Interviewer: The target is a nuclear transport factor 2 family protein from Actinomycetota.

Target sequence: MSLENVDLVKQVLDAYSRRDIEALRALHHADIELDWSASRGSLAAVYRGFEDCLRFYREYYETFESTVVVADCFIDTDDSVVVPNVAYQRGRDGIEVSARSTLVYTVHGGRVARVCLYQNEAAALKAVGLKE

Starting nanobody, numbered sequentially: QVQLQESGGGLVQPGGSLRLSCAASGTNISINVVGWYRQAPGKERELVASIFGKSILNYAESVEGRFTISRDNVKNTLYLQMNSLKPEDTAMYYCRDFNTGSWGQGTQVTVSS

Designer: Every structure and binding outcome here is a computational prediction, not a measurement.

Interviewer: In the binder's CDR2, Gly53 grazes the target's Glu96, while Ile56 packs against its Tyr88, Glu96 and Val97. How do G53D and I56M together affect recognition?

Designer: Predicted recognition looks essentially the same. Asp53 puts negative charge beside Glu96, and Met56 loses Tyr88. New contacts from the binder's framework residues Tyr37 and Leu47 to the target's Ala71 and Asp72 may compensate.

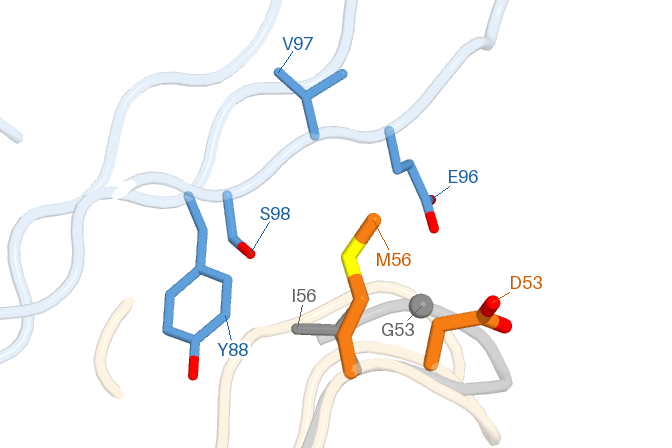
G53D and I56M near the target's Tyr88, Glu96 and Val97, with old side chains gray, new ones orange and target residues blue. Each close-up shows one of several predicted models, with close polar atoms joined by dashes; some don't hold up in repeat predictions, and the text doesn't count them.

Interviewer: Val33 in CDR1 rests against the target's Val68 and Tyr88. Were the binder to carry V33W, how would it fare?

Designer: Likely far worse, with no reliable binding arrangement predicted. Tryptophan is probably too bulky for the space valine occupies.

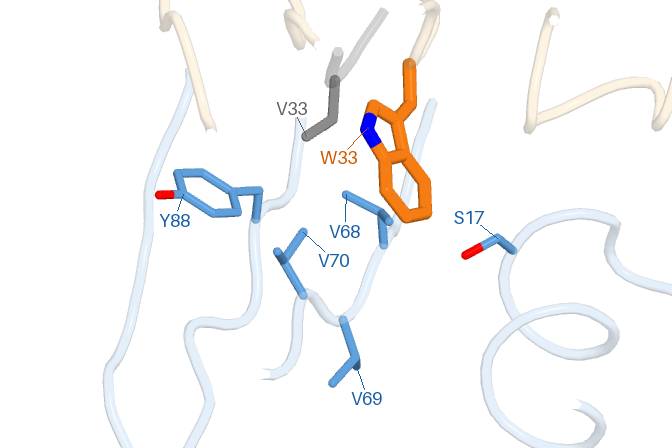
V33W with the target's Val68, Val70 and Tyr88.

Interviewer: CDR2's Asn58 lightly touches the target's Asp72, Val86, Tyr88 and Arg100. Is the N58W variant predicted to bind better?

Designer: No, comparably. The ring makes only glancing contacts, while the binder's Leu47 loses its packing on the target's Val70, and its Ser50 loses a hydrogen bond to Tyr88.

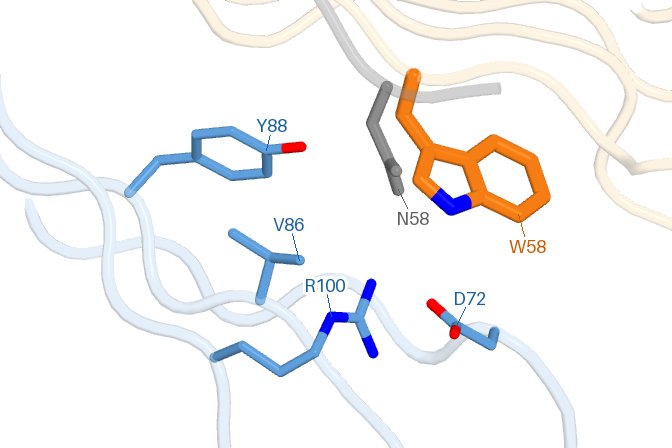
N58W with the target's Asp72, Val86, Tyr88 and Arg100.

Interviewer: Asn99 in CDR3 hydrogen-bonds to the target's Ser66. What does N99Y do to recognition?

Designer: Little changes in the prediction. Tyr99 finds no lasting contact, and the extra framework contacts reappear. The bond to Ser66 seems dispensable.

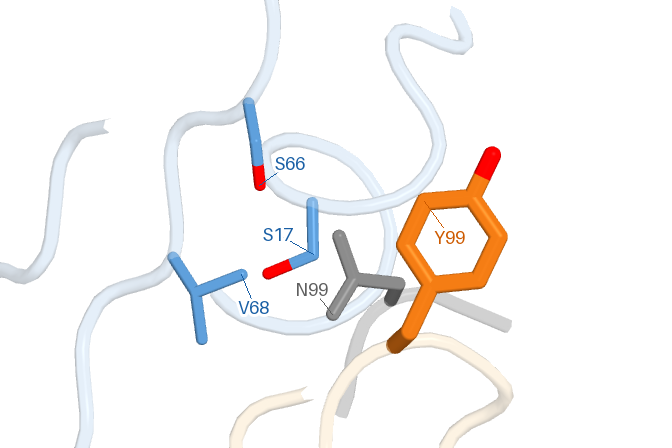
N99Y with the target's Ser17, Ser66 and Val68.

Interviewer: CDR2's Phe52 lies against the target's Tyr88, Gln89, Arg90 and Glu96. How would F52H fare alongside I56M, which again replaces the isoleucine touching Tyr88, Glu96 and Val97?

Designer: Likely on par with the working design. His52 retains Tyr88 and Glu96, Met56 keeps all three partners, and the framework contacts return. Histidine's flat ring may preserve enough of phenylalanine's fit.

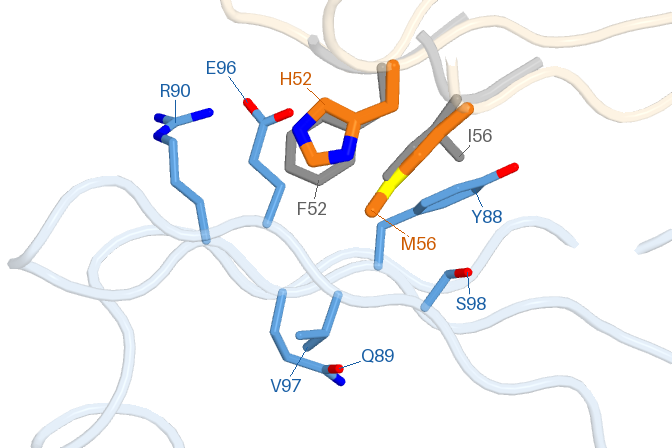
F52H and I56M with the target's Tyr88, Arg90, Glu96 and Val97.

Interviewer: The binder's Val33 and Ser50 both meet the target's Tyr88, and Gly53 brushes its Glu96. Is a variant with V33I, S50I and G53H predicted to be better?

Designer: No, worse. Ile33 keeps valine's contacts, Ile50 packs against Val70 and Tyr88, and His53 against Glu96. Losing serine's hydrogen bond or crowding Tyr88 could be responsible, but the replacements cannot be separated.

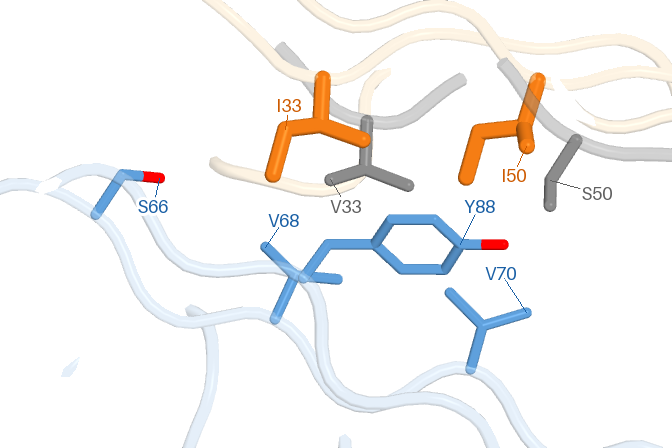
V33I and S50I with the target's Val68, Val70 and Tyr88.

Interviewer: What about F52K alone, replacing the ring that covers the target's Tyr88 and Arg90?

Designer: Predicted recognition suffers badly, and no dependable complex emerges. Lysine lacks a flat packing face, and its charge may be unwelcome near Arg90, even with Glu96 nearby.

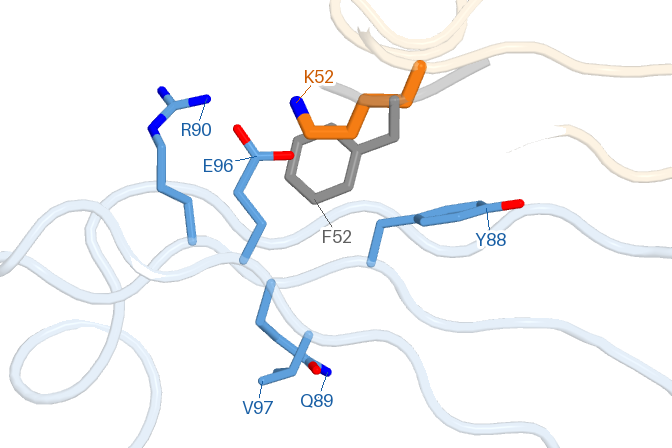
F52K with the target's Tyr88, Arg90 and Glu96.

Interviewer: CDR3's Phe98 covers the target's Val68 and Val70. How would F98S fare with F52Y and G53R, at the two positions beside the target's Glu96?

Designer: Likely far worse, with no convincing placement on the target. Serine gives up a hydrophobic ring against two valines, a plausible cost, though either CDR2 replacement could contribute.

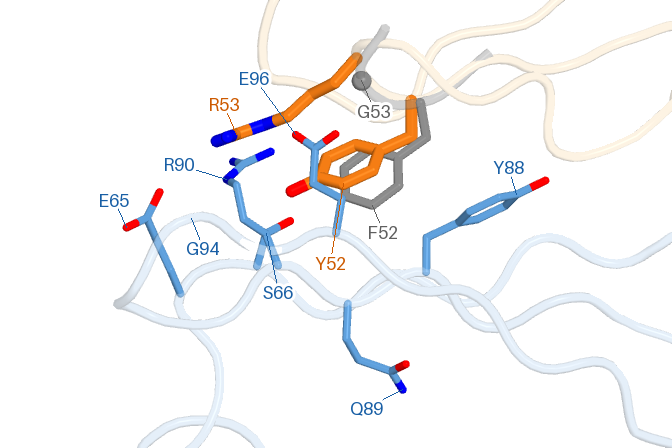
F52Y and G53R overlaid on the earlier design's pose, with the target's Tyr88, Arg90 and Glu96.

Interviewer: Ser50, Phe52 and Gly53 line the target's strand surface around Tyr88 and Glu96. Does combining S50A, F52Q and G53L give a better predicted binder?

Designer: No, a much poorer one, without a trustworthy pose. A hydrogen-bonding hydroxyl, an aromatic ring and glycine's flexibility disappear together, so the cause is uncertain.

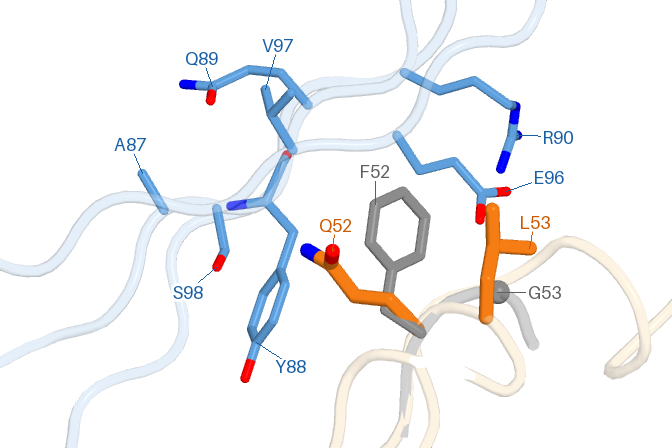
F52Q and G53L overlaid on the earlier design's pose, with the target's Tyr88, Arg90 and Glu96.

Interviewer: The backbone of CDR1's Ile31 hydrogen-bonds to the target's Arg90, which Phe52 also touches. How do I31V and F52K affect recognition?

Designer: It falls sharply in the prediction, again with no credible complex. F52K does this alone, so we learn only that Val31 does not rescue it.

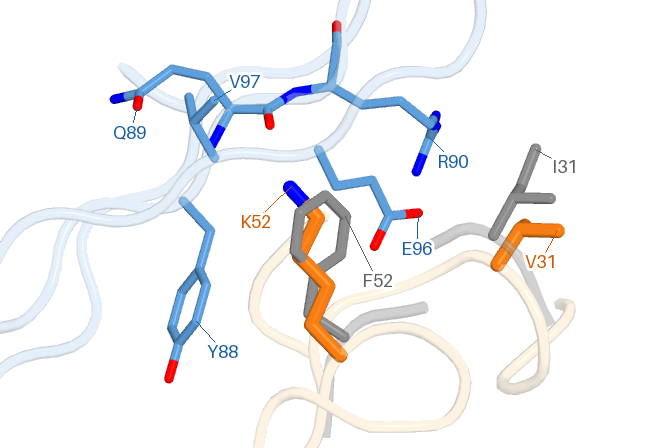
F52K and I31V with the target's Tyr88, Arg90 and Glu96.

Interviewer: Suppose the binder carries I31T, at that backbone link to Arg90, and L57W, where CDR2's leucine has no consistent target contact. How would it fare?

Designer: Likely better, and this becomes the working design. Thr31 keeps the backbone bond, and Trp57 grazes the target's Tyr88. The binder's Tyr37 bonds to Ala71's backbone, while Leu47 packs against Asp72 and forms a backbone hydrogen bond with it. Those framework contacts also occur in variants that merely tie, so they do not fully explain the gain, and neither replacement earns sole credit.

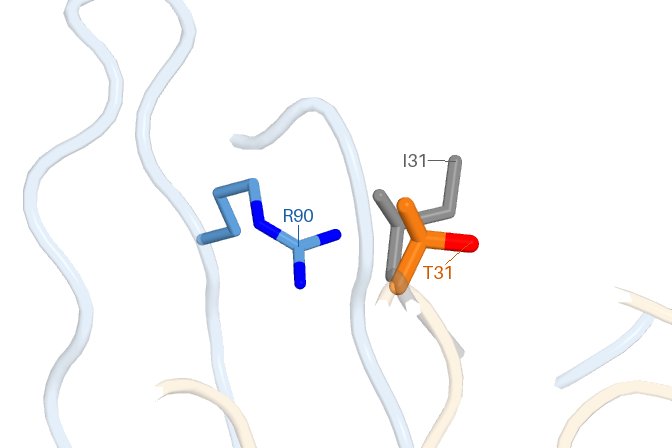
I31T with the target's Arg90.

Interviewer: The binder's Ser50 now both packs against and hydrogen-bonds to the target's Tyr88. Is S50W predicted to be better?

Designer: No, far worse, with no reliable docking. Tryptophan removes the hydroxyl and probably overfills a tight space.

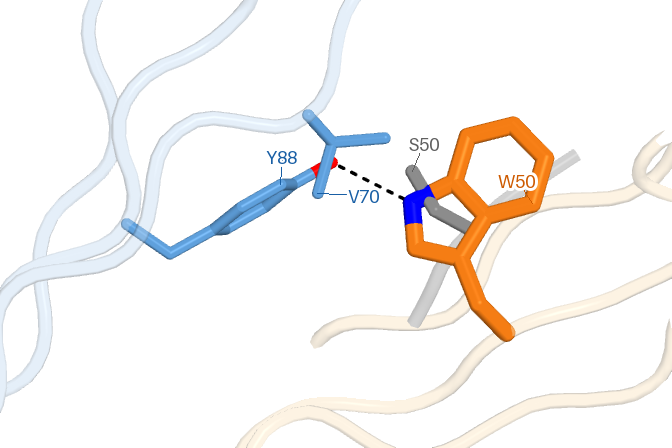
S50W with the target's Val70 and Tyr88.

Interviewer: The binder's Phe98 now rests on the target's Val70. How does F98Y affect recognition?

Designer: Predicted recognition suffers, although Tyr98 touches both Val68 and Val70. Its hydroxyl may be poorly accommodated against these nonpolar side chains.

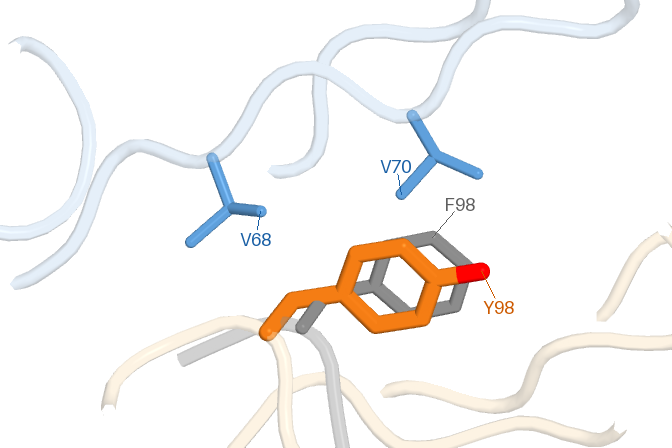
F98Y with the target's Val68 and Val70.

Interviewer: How would F52L and G53H fare, replacing the ring on the target's Tyr88 and the glycine near its Glu96?

Designer: Likely far worse, with no clear binding mode. Hydrophobicity without a ring may be insufficient at 52, but His53 also appears in an earlier weaker variant and could share the blame.

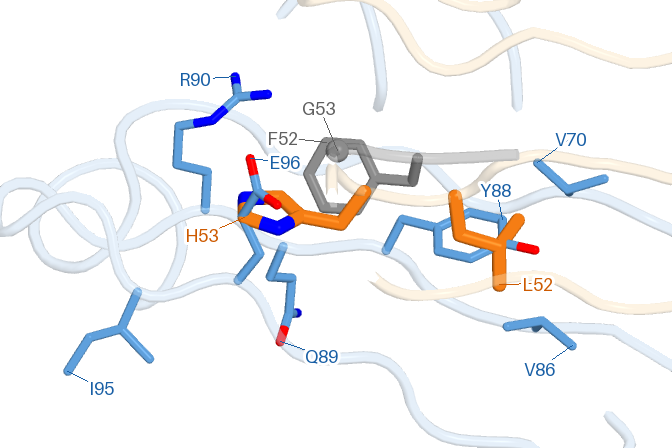
F52L and G53H overlaid on the earlier design's pose, with the target's Tyr88, Arg90 and Glu96.

Interviewer: The binder's Arg96, in CDR3, forms a salt bridge with the target's Asp14. Is R96W predicted to bind better?

Designer: Yes, and it joins the working design. The salt bridge goes, and Trp96 makes no persistent target contact. The binder's Arg45 now packs against the target's Lys10, despite their like charges. These contacts do not explain the improvement, though tryptophan might help shape the binder itself.

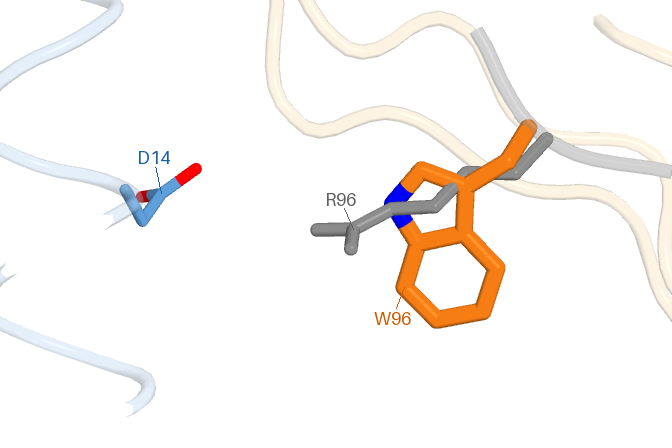
R96W with the target's Asp14.

Interviewer: What does F52Y alone do to recognition, given phenylalanine's contacts with the target's Tyr88, Gln89, Arg90 and Glu96?

Designer: It declines in the prediction. Tyr52 hydrogen-bonds to Arg90 but no longer packs against it or Gln89, and the binder's Ser50 loses its packing on Tyr88. The hydroxyl may shift the ring, costing more than the new bond repays.

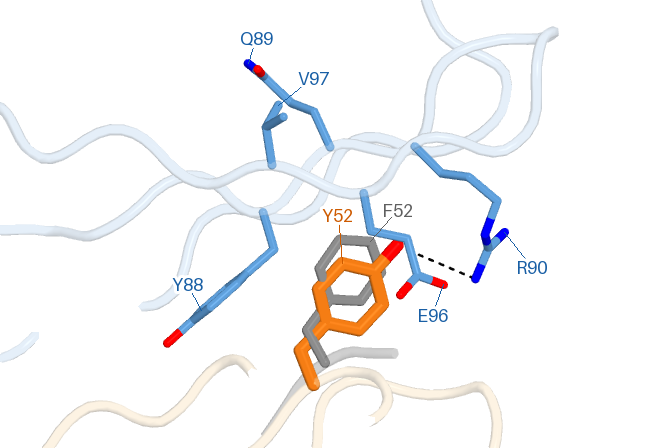
F52Y with the target's Tyr88, Gln89, Arg90 and Glu96.

Interviewer: The binder's Thr31 has the backbone bond to Arg90, CDR2's Ser55 has no regular partner, and Ile56 touches the target's Tyr88, Glu96 and Val97. How would T31A, S55R and I56L fare?

Designer: Likely better, and all three are kept. Ala31 only brushes Arg90, and Arg55 finds no stable partner. Leu56 extends its packing to the target's Ser98, while the binder's Asn58 gains a backbone hydrogen bond to Tyr88. CDR2 may sit more snugly along the strands, although no replacement is isolated.

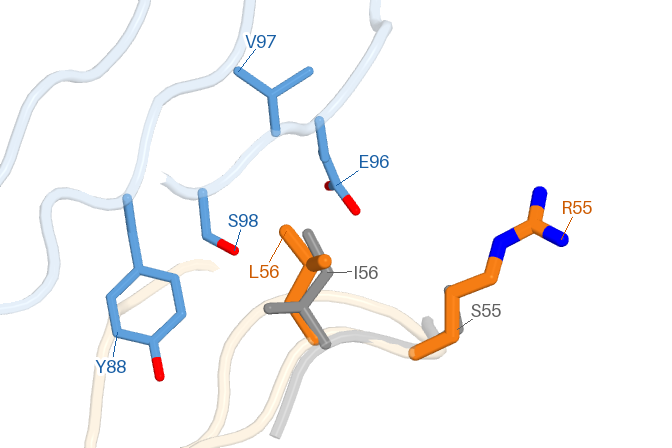
I56L and S55R with the target's Tyr88, Glu96, Val97 and Ser98.

Interviewer: Which design comes out best overall?

Designer: That last variant, carrying I31A, S55R, I56L, L57W and R96W relative to the start. It is predicted to bind far better than the starting nanobody, with a confidently modelled interface.

Final sequence: QVQLQESGGGLVQPGGSLRLSCAASGTNISANVVGWYRQAPGKERELVASIFGKRLWNYAESVEGRFTISRDNVKNTLYLQMNSLKPEDTAMYYCWDFNTGSWGQGTQVTVSS

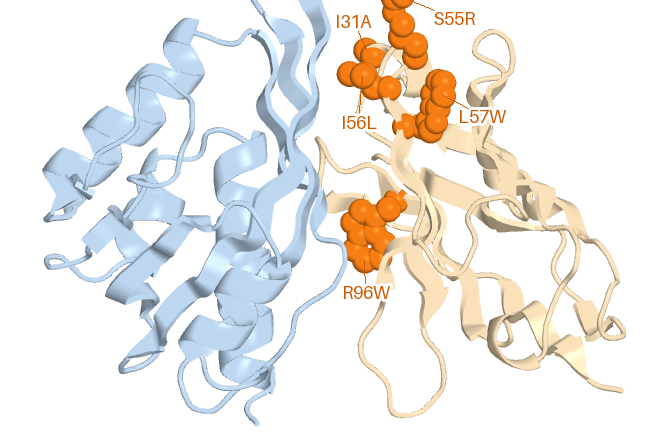
The final complex, with the target pale blue, the binder pale orange and side chains that differ from the start as orange spheres.

Interviewer: What does this target want from a binder?

Designer: The predictions favor close packing around the target's Tyr88 and its neighboring Val68 and Val70. On the binder, that means compact valine at 33, a small hydrogen-bonding serine at 50, and phenylalanine at 52 and 98. Histidine at 52 is tolerated alongside Met56. Position 56 suits a hydrophobic chain, with leucine in the best design, and glycine remains the safest choice at 53.

Around that core, the binder's Asn58 hydrogen-bonds to the target's Tyr88 and Arg100, Tyr37 and Leu47 hold the backbone at Ala71 and Asp72, and Glu44 forms a salt bridge with Lys10. The best design also has tryptophan at 57 and 96, though neither makes much direct contact, and it does without the salt bridge to Asp14.

The predictions disfavor tryptophan at 33 or 50, lysine at 52, and an added hydroxyl on either key phenylalanine. Every variant without an aromatic ring at 52 also loses its modelled pose.